User: The target is a sporulation protein from Pseudoflavonifractor.

Target sequence: MTAYYPLLMKLGITPNYVAFSQTACALKLIRGNPDALQLVTKCLYPDVAKQFGTNWKAVERNIRSAADIAWRCNPQLVTNLAGYPLMERPKAAQFIAILSRADVSSLS

Starting nanobody, numbered sequentially along the chain: QVQLVESGGGLVQAGDSLTLSCAASGRTPSIIIMGWFRQHPGKEREFVASIIWSNNRLYYADSVKGRFTISRDDVKNMVYLQMNSLKPEDTAVYYCAALVVFEYGGRREPAKYWGQGTQVTVSS

In silico complex, binder last:
């Protein structure tokens, strides 16, 4: 199990969602190439899309859906992970950035 | 709905102190964040200070660190902003803000609320 699976489940994003798999894939890709976070539409989302046989806009929509789930299910955890006073639902890229910096070792 | 009511603003001289307070009233849902923003004439609101309710983590804008202190009263759902060593640059309308969550039939509804604002004017 990747280090991010327990975090995603605590946020209410369960494995039955397409958003779970695509968000986890995005986080794995950022671990291998941190610069992808600064090129989400040109690099990160297309790379995820390739693995799932879809397009980058669908990936962005699914990650945005994951952010919405997390915001509704556990807004307290989302704001704690942000490390700044996040007053509204994060955008897809912002959500990935927040999760990519999280210390997942303390969540297990 | 949540109502946020600020008080404590006024006219002071540079170097003085003021304490702002903000009470959350009405329906009292779970608070995620409470804090303060300010709006200088002709500019957008800017962040001043906040408390993350779950862990008491405090955040301050760089421009106010060391001079302003935010604190809370859990029982009354109040937040305070102690403003020391005030400068003319601190002149602004100060707004209380809160991120809260409502639960309706097992669903969670995050919502952001603003107070009406209180004027702080610092003369030299």
């Amino acid at each position: 199990m990747t280090a991010y699976y327990p975090l995603l489940m605590k946020l209410g994003i369960t494995p039955n969602y397409v958003a779970f798999s695509q968000t986890a894939c995005a986080l794995k890709l950022i671990r291998g190439n941190p610069d992808a976070l600064q090129l989400v539409t040109k690099c990160l989302y297309p790379d995820v899309a390739k693995q799932f046989g879809t397009n980058w806009k669908a990936v962005e929509r699914n990650i945005r859906s994951a952010a919405d789930i997390a915001w509704r299910c556990n807004p307290q955890l989302v704001t704690n992970l942000a490390g700044y006073p996040l007053m509204e639902r994060p955008k897809a890229a912002q959500f990935i950035a927040i999760l990519s910096r999280a210390d997942v070792s303390s969540l297990s | 709905q949540v109502q946020l009511v600020e008080s404590g603003g006024g006219l002071v001289q540079a170097g003085d102190s003021l304490t702002l307070s903000c009470a959350a009233s009405g329906r009292t849902p779970s608070i995620i964040i409470m804090g303060w923003f300010r709006q200088h004439p002709g500019k957008e609101r800017e962040f001043v200070a906040s408390i993350i309710w779950s862990n008491n983590r405090l955040y301050y804008a760089d421009s106010v660190k060391g001079r302003f202190t935010i604190s809370r009263d859990d029982v009354k759902n109040m937040v305070y902003l102690q403003m020391n060593s005030l400068k003319p640059e601190d002149t602004a309308v100060y707004y209380c803000a809160a991120l809260v969550v409502f639960e309706y039939g097992g669903r969670r509804e995050p919502a952001k609320y603003w107070g009406q604002g209180t004027q702080v004017t610092v003369s030299s």

All structures and binding effects here are computed, not measured.

What does Ser54Asp/Ala98Ile do to the nanobody?

Reply: The binder's Ser54, in CDR2, rests against the target's Gln76 and hydrogen-bonds to its Asn80, while Ala98, in CDR3, only grazes target Met87. The mutant comes out ahead in the prediction and becomes the parent. Asp54 hydrogen-bonds to both Gln76 and Asn80, and Ile98 still hardly reaches Met87. A carboxylate plausibly suits these two amides, though either substitution could be responsible.

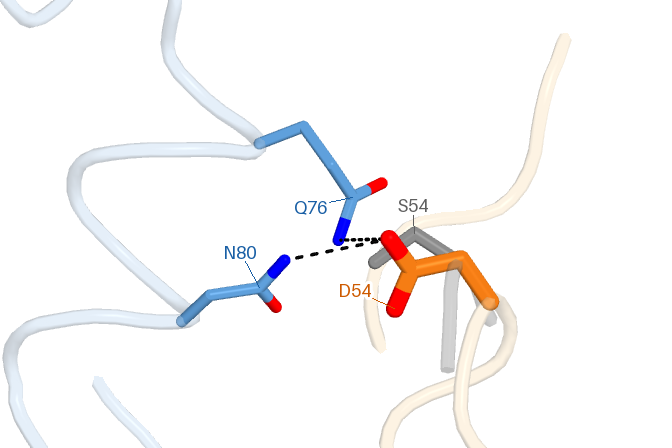
Ser54Asp beside target Gln76 and Asn80, with the old side chain gray, the new one orange and target residues blue. These views use one predicted model apiece and draw its polar contacts as dashes; a bond that most other predictions lack is treated as absent in the text.

User: What about Tyr59Val/Lys112Tyr?

Reply: Tyr59, in CDR2, lies on the target loop at Gly83, Tyr84 and Pro85. Lys112, in CDR3, touches target Met87 and forms a salt bridge with Glu88. This mutant is predicted to bind far more weakly and cannot be placed reliably on the target. Losing both a broad ring and a charge pair probably leaves the loop poorly held.

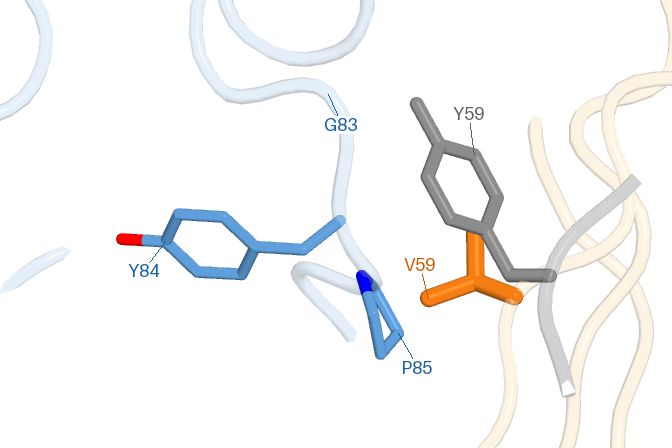
Tyr59Val with target Gly83, Tyr84 and Pro85.

User: How does Ile52Asn/Ala111Lys fare?

Reply: Ile52, in CDR2, skims the target's Gln76, Thr79 and Asn80, and Ala111, in CDR3, has no steady contact. The pair is predicted to be beneficial and is carried forward. Asn52 hydrogen-bonds to Asn80, whereas Lys111 finds no lasting partner. Pairing amide with amide is the likelier explanation, but the substitutions are not tested separately.

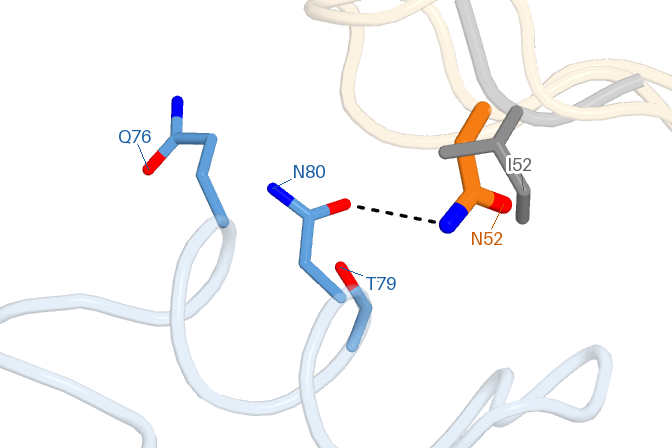
Ile52Asn with target Gln76, Thr79 and Asn80.

User: And Ile32Val/Ile98Ala?

Reply: Ile32, in CDR1, sits against Pro75, Gln76 and Thr79 on a target helix, and Ile98 brushes target Met87. The change is predicted to be neutral, so the parent stays. Val32 reaches the same three residues and Ala98 remains marginal, suggesting that the extra bulk does little here.

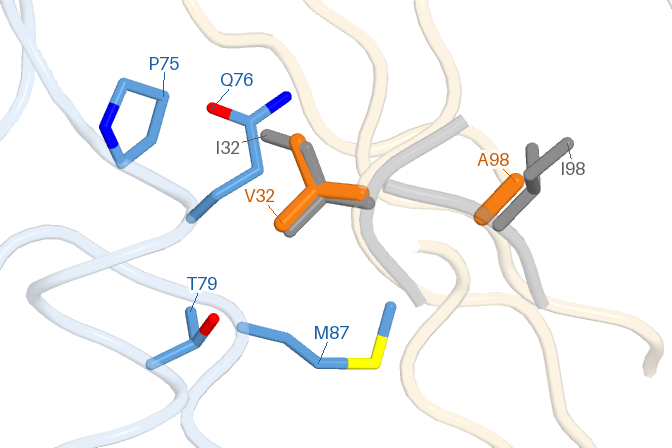
Ile32Val/Ile98Ala with target Pro75, Gln76, Thr79 and Met87.

User: What happens with Asp54Thr/Tyr59Phe?

Reply: In this parent, Asp54 touches target Gln76 and hydrogen-bonds to Asn80, while Tyr59 covers target Gly83, Tyr84 and Pro85. The mutant comes out about level in the prediction and is not kept. Both new residues preserve those contacts. Elsewhere in the binder, Arg108 gains a hydrogen bond to target Gln76, Ile32 leaves that residue, and Pro110 leaves target Arg72. Threonine apparently can supply the polar contact, and the ring at 59 seems to matter more than its hydroxyl.

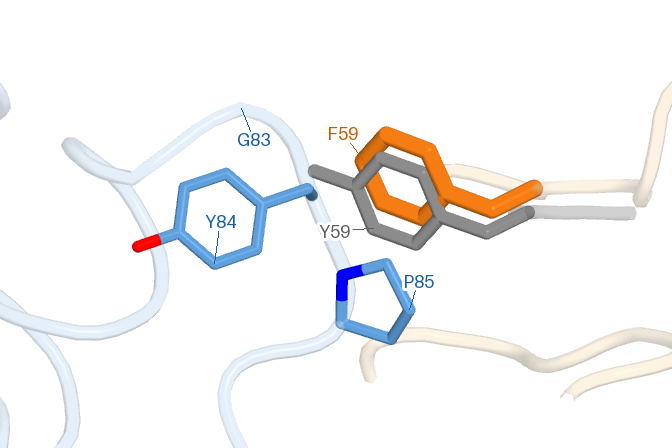
Tyr59Phe with target Gly83, Tyr84 and Pro85.

User: What does Asp54Leu/Arg108Glu do?

Reply: Asp54 contacts the target's Gln76 and Asn80, and Arg108, in CDR3, hydrogen-bonds to the backbone of target Cys73. The pair is predicted to be strongly deleterious, with no dependable bound structure. Leucine's side chain cannot hydrogen-bond, and glutamate cannot donate to a backbone carbonyl, so two polar anchors are probably lost together.

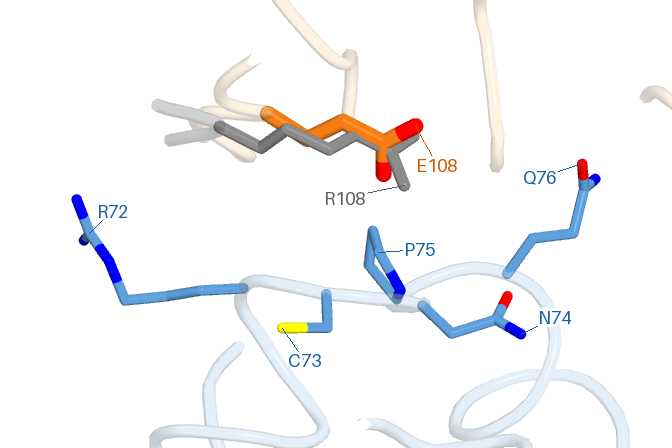
Arg108Glu with the target stretch from Arg72 to Gln76.

User: How about Asn52Tyr/Arg108Trp?

Reply: Asn52 hydrogen-bonds to target Asn80, and Arg108 to the target's Cys73 backbone. This mutant falls far behind in the prediction. Tyr52 lies against target Thr79 and Asn80 and bonds to the backbone of Thr79 and Tyr84. Trp108 leans on target Arg72, which the binder's Pro110 no longer touches. The new contacts seem not to make up for the original hydrogen bonds, perhaps because two large rings fit awkwardly.

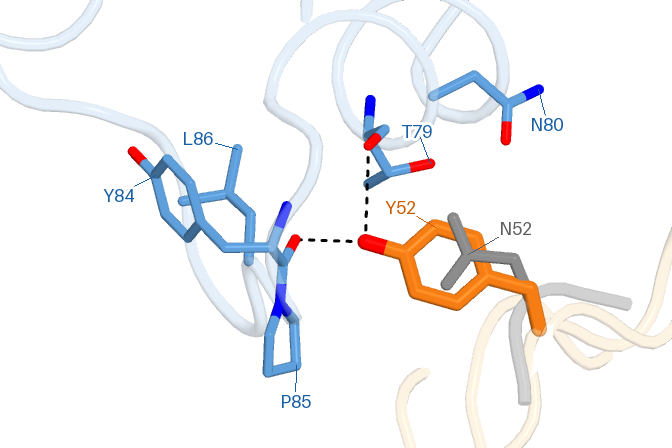
Asn52Tyr with target Thr79, Asn80, Tyr84, Pro85 and Leu86.

User: What is the effect of Tyr59Arg/Leu99Arg?

Reply: Tyr59 covers the target loop from Gly83 to Pro85, and Leu99, in CDR3, nestles against target Trp71 and Met87. Binding is predicted to be much weaker, and no trustworthy arrangement of the complex emerges. Burying two positive charges against largely nonpolar surfaces is probably costly.

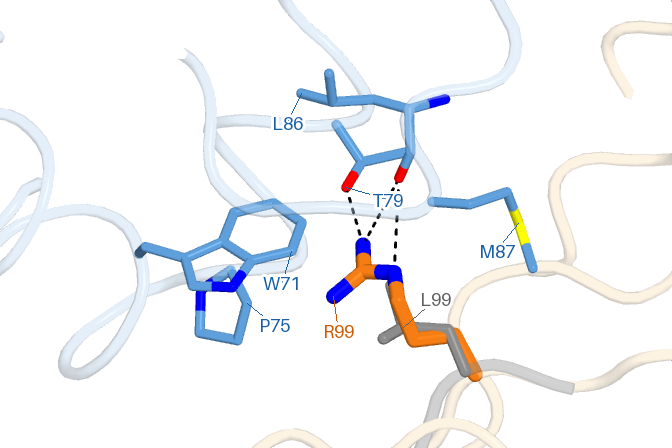
Leu99Arg with target Trp71, Pro75, Thr79, Leu86 and Met87.

User: And Asn52Leu/Arg108Pro?

Reply: The old residues hydrogen-bond to target Asn80 and the Cys73 backbone, respectively. The mutant comes out behind in the prediction. Leu52 touches target Thr79 and Asn80 without bonding, Pro108 scarcely reaches target Arg72 and Cys73, and the binder's Pro110 loses Arg72. Neither new side chain can hydrogen-bond, which likely accounts for the decline.

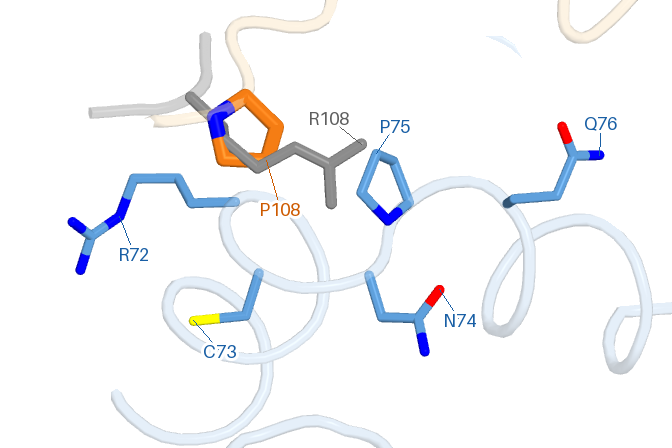
Arg108Pro with the target stretch from Arg72 to Gln76.

User: What comes of Ile32Glu/Ser50Thr?

Reply: Ile32 rests on target Pro75, Gln76 and Thr79, while Ser50, in CDR2, grazes target Pro85. The pair is predicted to be deleterious. Glu32 hydrogen-bonds to Gln76 but gives up Thr79, and Thr50 stays peripheral. The binder's backbone at Trp53 and Asp54 also bonds to Gln76, and its Tyr59 reaches Thr79. However, Asp54 loses its bond to target Asn80, and Pro110 comes off target Pro75. The interface seems to shift toward Gln76 at the expense of more useful contacts.

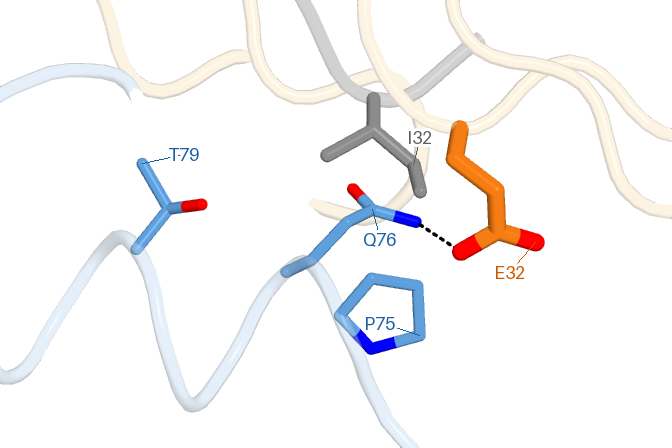
Ile32Glu with target Pro75, Gln76 and Thr79.

User: How does Thr28Ile/Asp54Ser compare?

Reply: Thr28, in CDR1, makes no consistent contact, while Asp54 touches target Gln76 and bonds to Asn80. This mutant is predicted to bind more weakly. Ile28 remains unengaged, Ser54 bonds to Gln76 instead of Asn80, the binder's Asn52 also bonds to Gln76, and its Pro110 loses target Arg72. Serine does reach Asn80 in the starting design, so it may simply hold that bond less dependably than aspartate.

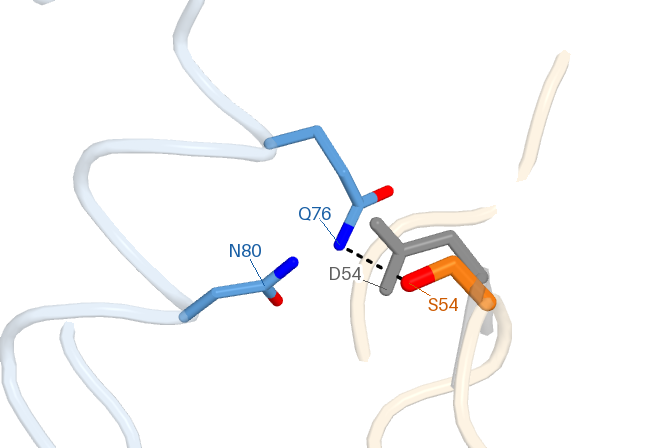
Asp54Ser with target Gln76 and Asn80.

User: What about Ser50Asp/Ile98Leu?

Reply: Ser50 just brushes target Pro85, and Ile98 does the same to target Met87. The prediction puts this mutant far behind, without a credible docked structure. Such faint contacts do not explain the loss, although a charge near the nonpolar Pro85 may be poorly tolerated.

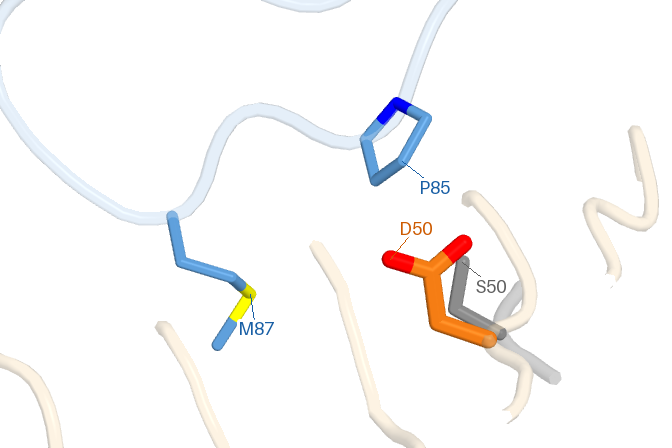
Ser50Asp with target Pro85 and Met87.

User: What does Ile32Val/Tyr104Ile do?

Reply: Ile32 lies against target Pro75, Gln76 and Thr79, and Tyr104, in CDR3, has no stable partner on the target. The mutant is predicted to bind more tightly and becomes the parent. Val32 keeps Pro75 and Gln76, and Ile104 makes no steady contact. The binder's Arg108 now settles against target Arg72 and Cys73 and bonds to the backbone of both. Since Ile32Val is predicted to be neutral alongside Ile98Ala, position 104 may help by reshaping CDR3, but no mutant isolates it.

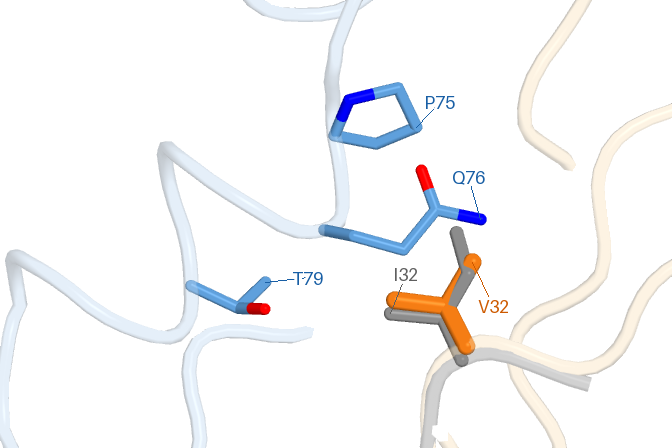
Ile32Val with target Pro75, Gln76 and Thr79.

User: And Val101Leu/Pro110Val?

Reply: Both are in CDR3, where Val101 touches target Pro75 and Pro110 meets target Trp71, Arg72 and Pro75. Predicted binding is essentially unchanged, and the parent is retained. Leu101 keeps Pro75, while Val110 keeps Trp71 and Pro75. This patch appears to accept other aliphatic side chains of modest size.

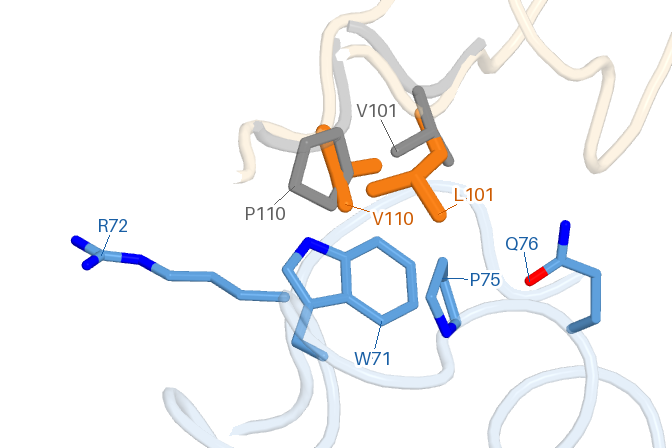
Val101Leu/Pro110Val with target Trp71, Arg72, Pro75 and Gln76.

User: How does Ile33Val/Arg108Leu fare?

Reply: Ile33, in CDR1, spans target Thr79, Pro85 and Met87, and Arg108 holds the target backbone at Arg72 and Cys73. The combination is predicted to be highly deleterious. Val33 retains only Met87, and Leu108 touches Arg72 and Cys73 without hydrogen bonds. The binder's Val32 also slides from target Pro75 to Thr79. Thinner packing and lost backbone bonds may both contribute.

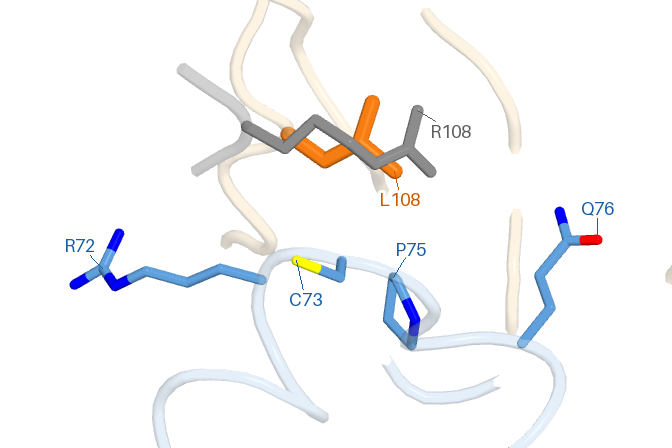
Arg108Leu with target Arg72, Cys73, Pro75 and Gln76.

User: What happens with Ile98Ala/Arg108Pro?

Reply: Ile98 hardly touches target Met87, whereas Arg108 lies along target Arg72 and Cys73, bonding to their backbone. This mutant is predicted to bind much more weakly. Ala98 stays marginal, and Pro108 only grazes Arg72. The binder's Val32 and Val101 lose target Pro75, and its Asn55 loses a bond to target Asn80, while Val32 picks up target Thr79 and Asn52 bonds to target Gln76. Position 108 is the likelier cause, since Ile98Ala appears tolerated in an earlier pairing.

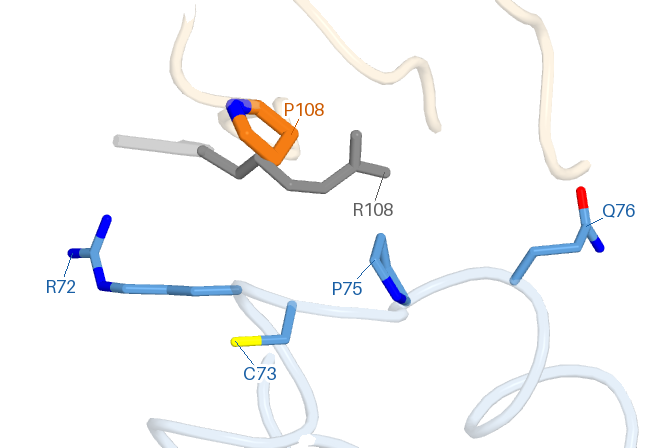
Arg108Pro with target Arg72, Cys73, Pro75 and Gln76.

User: What about Val32Ile/Asp54Ser?

Reply: Val32 contacts target Pro75 and Gln76, and Asp54 touches Gln76 and bonds to target Asn80. Restoring the starting residues leaves the mutant behind in the prediction. Ile32 touches target Pro75 and Thr79, and Ser54 again bonds to Gln76 instead of Asn80. The binder's Asn55 also loses Asn80, and its Arg108 lets go of target Arg72. Loosening both polar sites is a plausible reason.

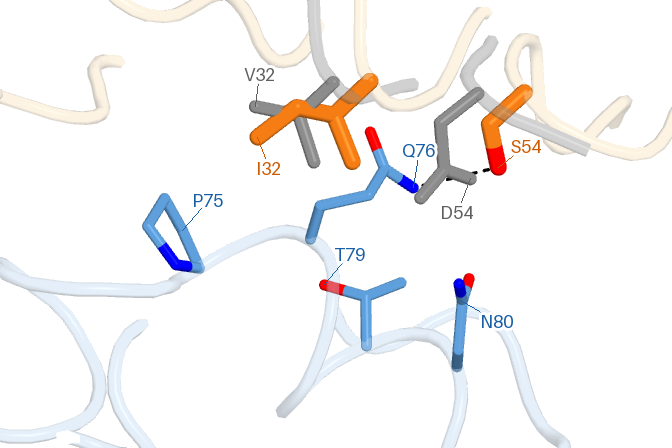
Val32Ile/Asp54Ser with target Pro75, Gln76, Thr79 and Asn80.

User: And Ile33Asp/Pro110Ala?

Reply: Ile33 rests on target Thr79, Pro85 and Met87, and Pro110 on target Trp71, Arg72 and Pro75. The mutant comes out far behind in the prediction, with no reliable binding geometry. Aspartate probably puts an unpaired charge against a nonpolar patch, while alanine offers less surface for packing.

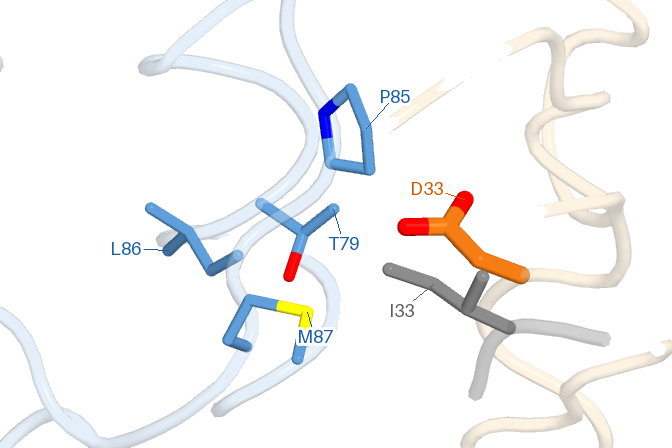
Ile33Asp with target Thr79, Pro85, Leu86 and Met87.

User: Which design is best overall, and what does this target want from a binder?

Reply: The best in the predictions carries Ile32Val/Ile52Asn/Ser54Asp/Ala98Ile/Tyr104Ile/Ala111Lys. It is predicted to bind far more tightly than the starting nanobody, with moderate confidence in the modelled interface.

Final sequence: QVQLVESGGGLVQAGDSLTLSCAASGRTPSIVIMGWFRQHPGKEREFVASINWDNNRLYYADSVKGRFTISRDDVKNMVYLQMNSLKPEDTAVYYCAILVVFEIGGRREPKKYWGQGTQVTVSS

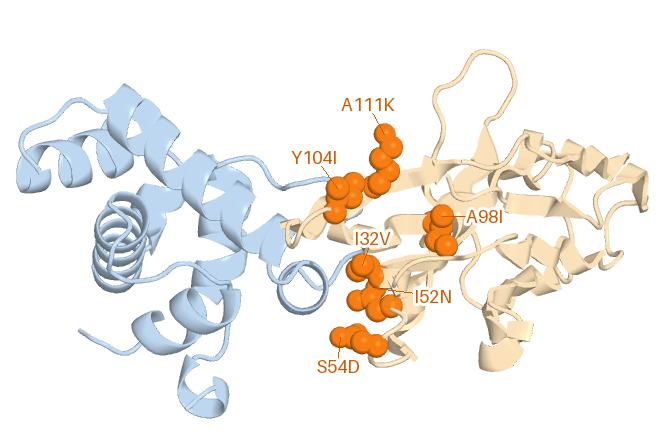
The final complex, with the target pale blue, the binder pale orange and side chains that differ from the start as orange spheres.

The predictions favor nonpolar packing supported by two polar anchors, though paired substitutions leave individual roles uncertain. One anchor is the binder's Arg108, bonding to the target backbone at Arg72 and Cys73; every mutant that replaces it falls behind. The other is a set of compact polar side chains around target Asn80: Asn52, Asn55 and aspartate, or possibly threonine, at 54.

For packing, they favor valine or isoleucine at binder position 32 against target Pro75, isoleucine at 33 across target Thr79, Pro85 and Met87, and an aromatic ring at 59 over the target's Gly83 to Pro85 loop. They also support keeping leucine at 99 against target Trp71 and Met87, modest nonpolar residues at 101 and 110 by target Pro75, and lysine at 112 opposite target Glu88.

They disfavor charges at binder positions 32, 33, 50, 59 and 99, large hydrophobic residues at 52 and 54, and trading hydrogen bonds to the target's Asn80 for bonds to its Gln76.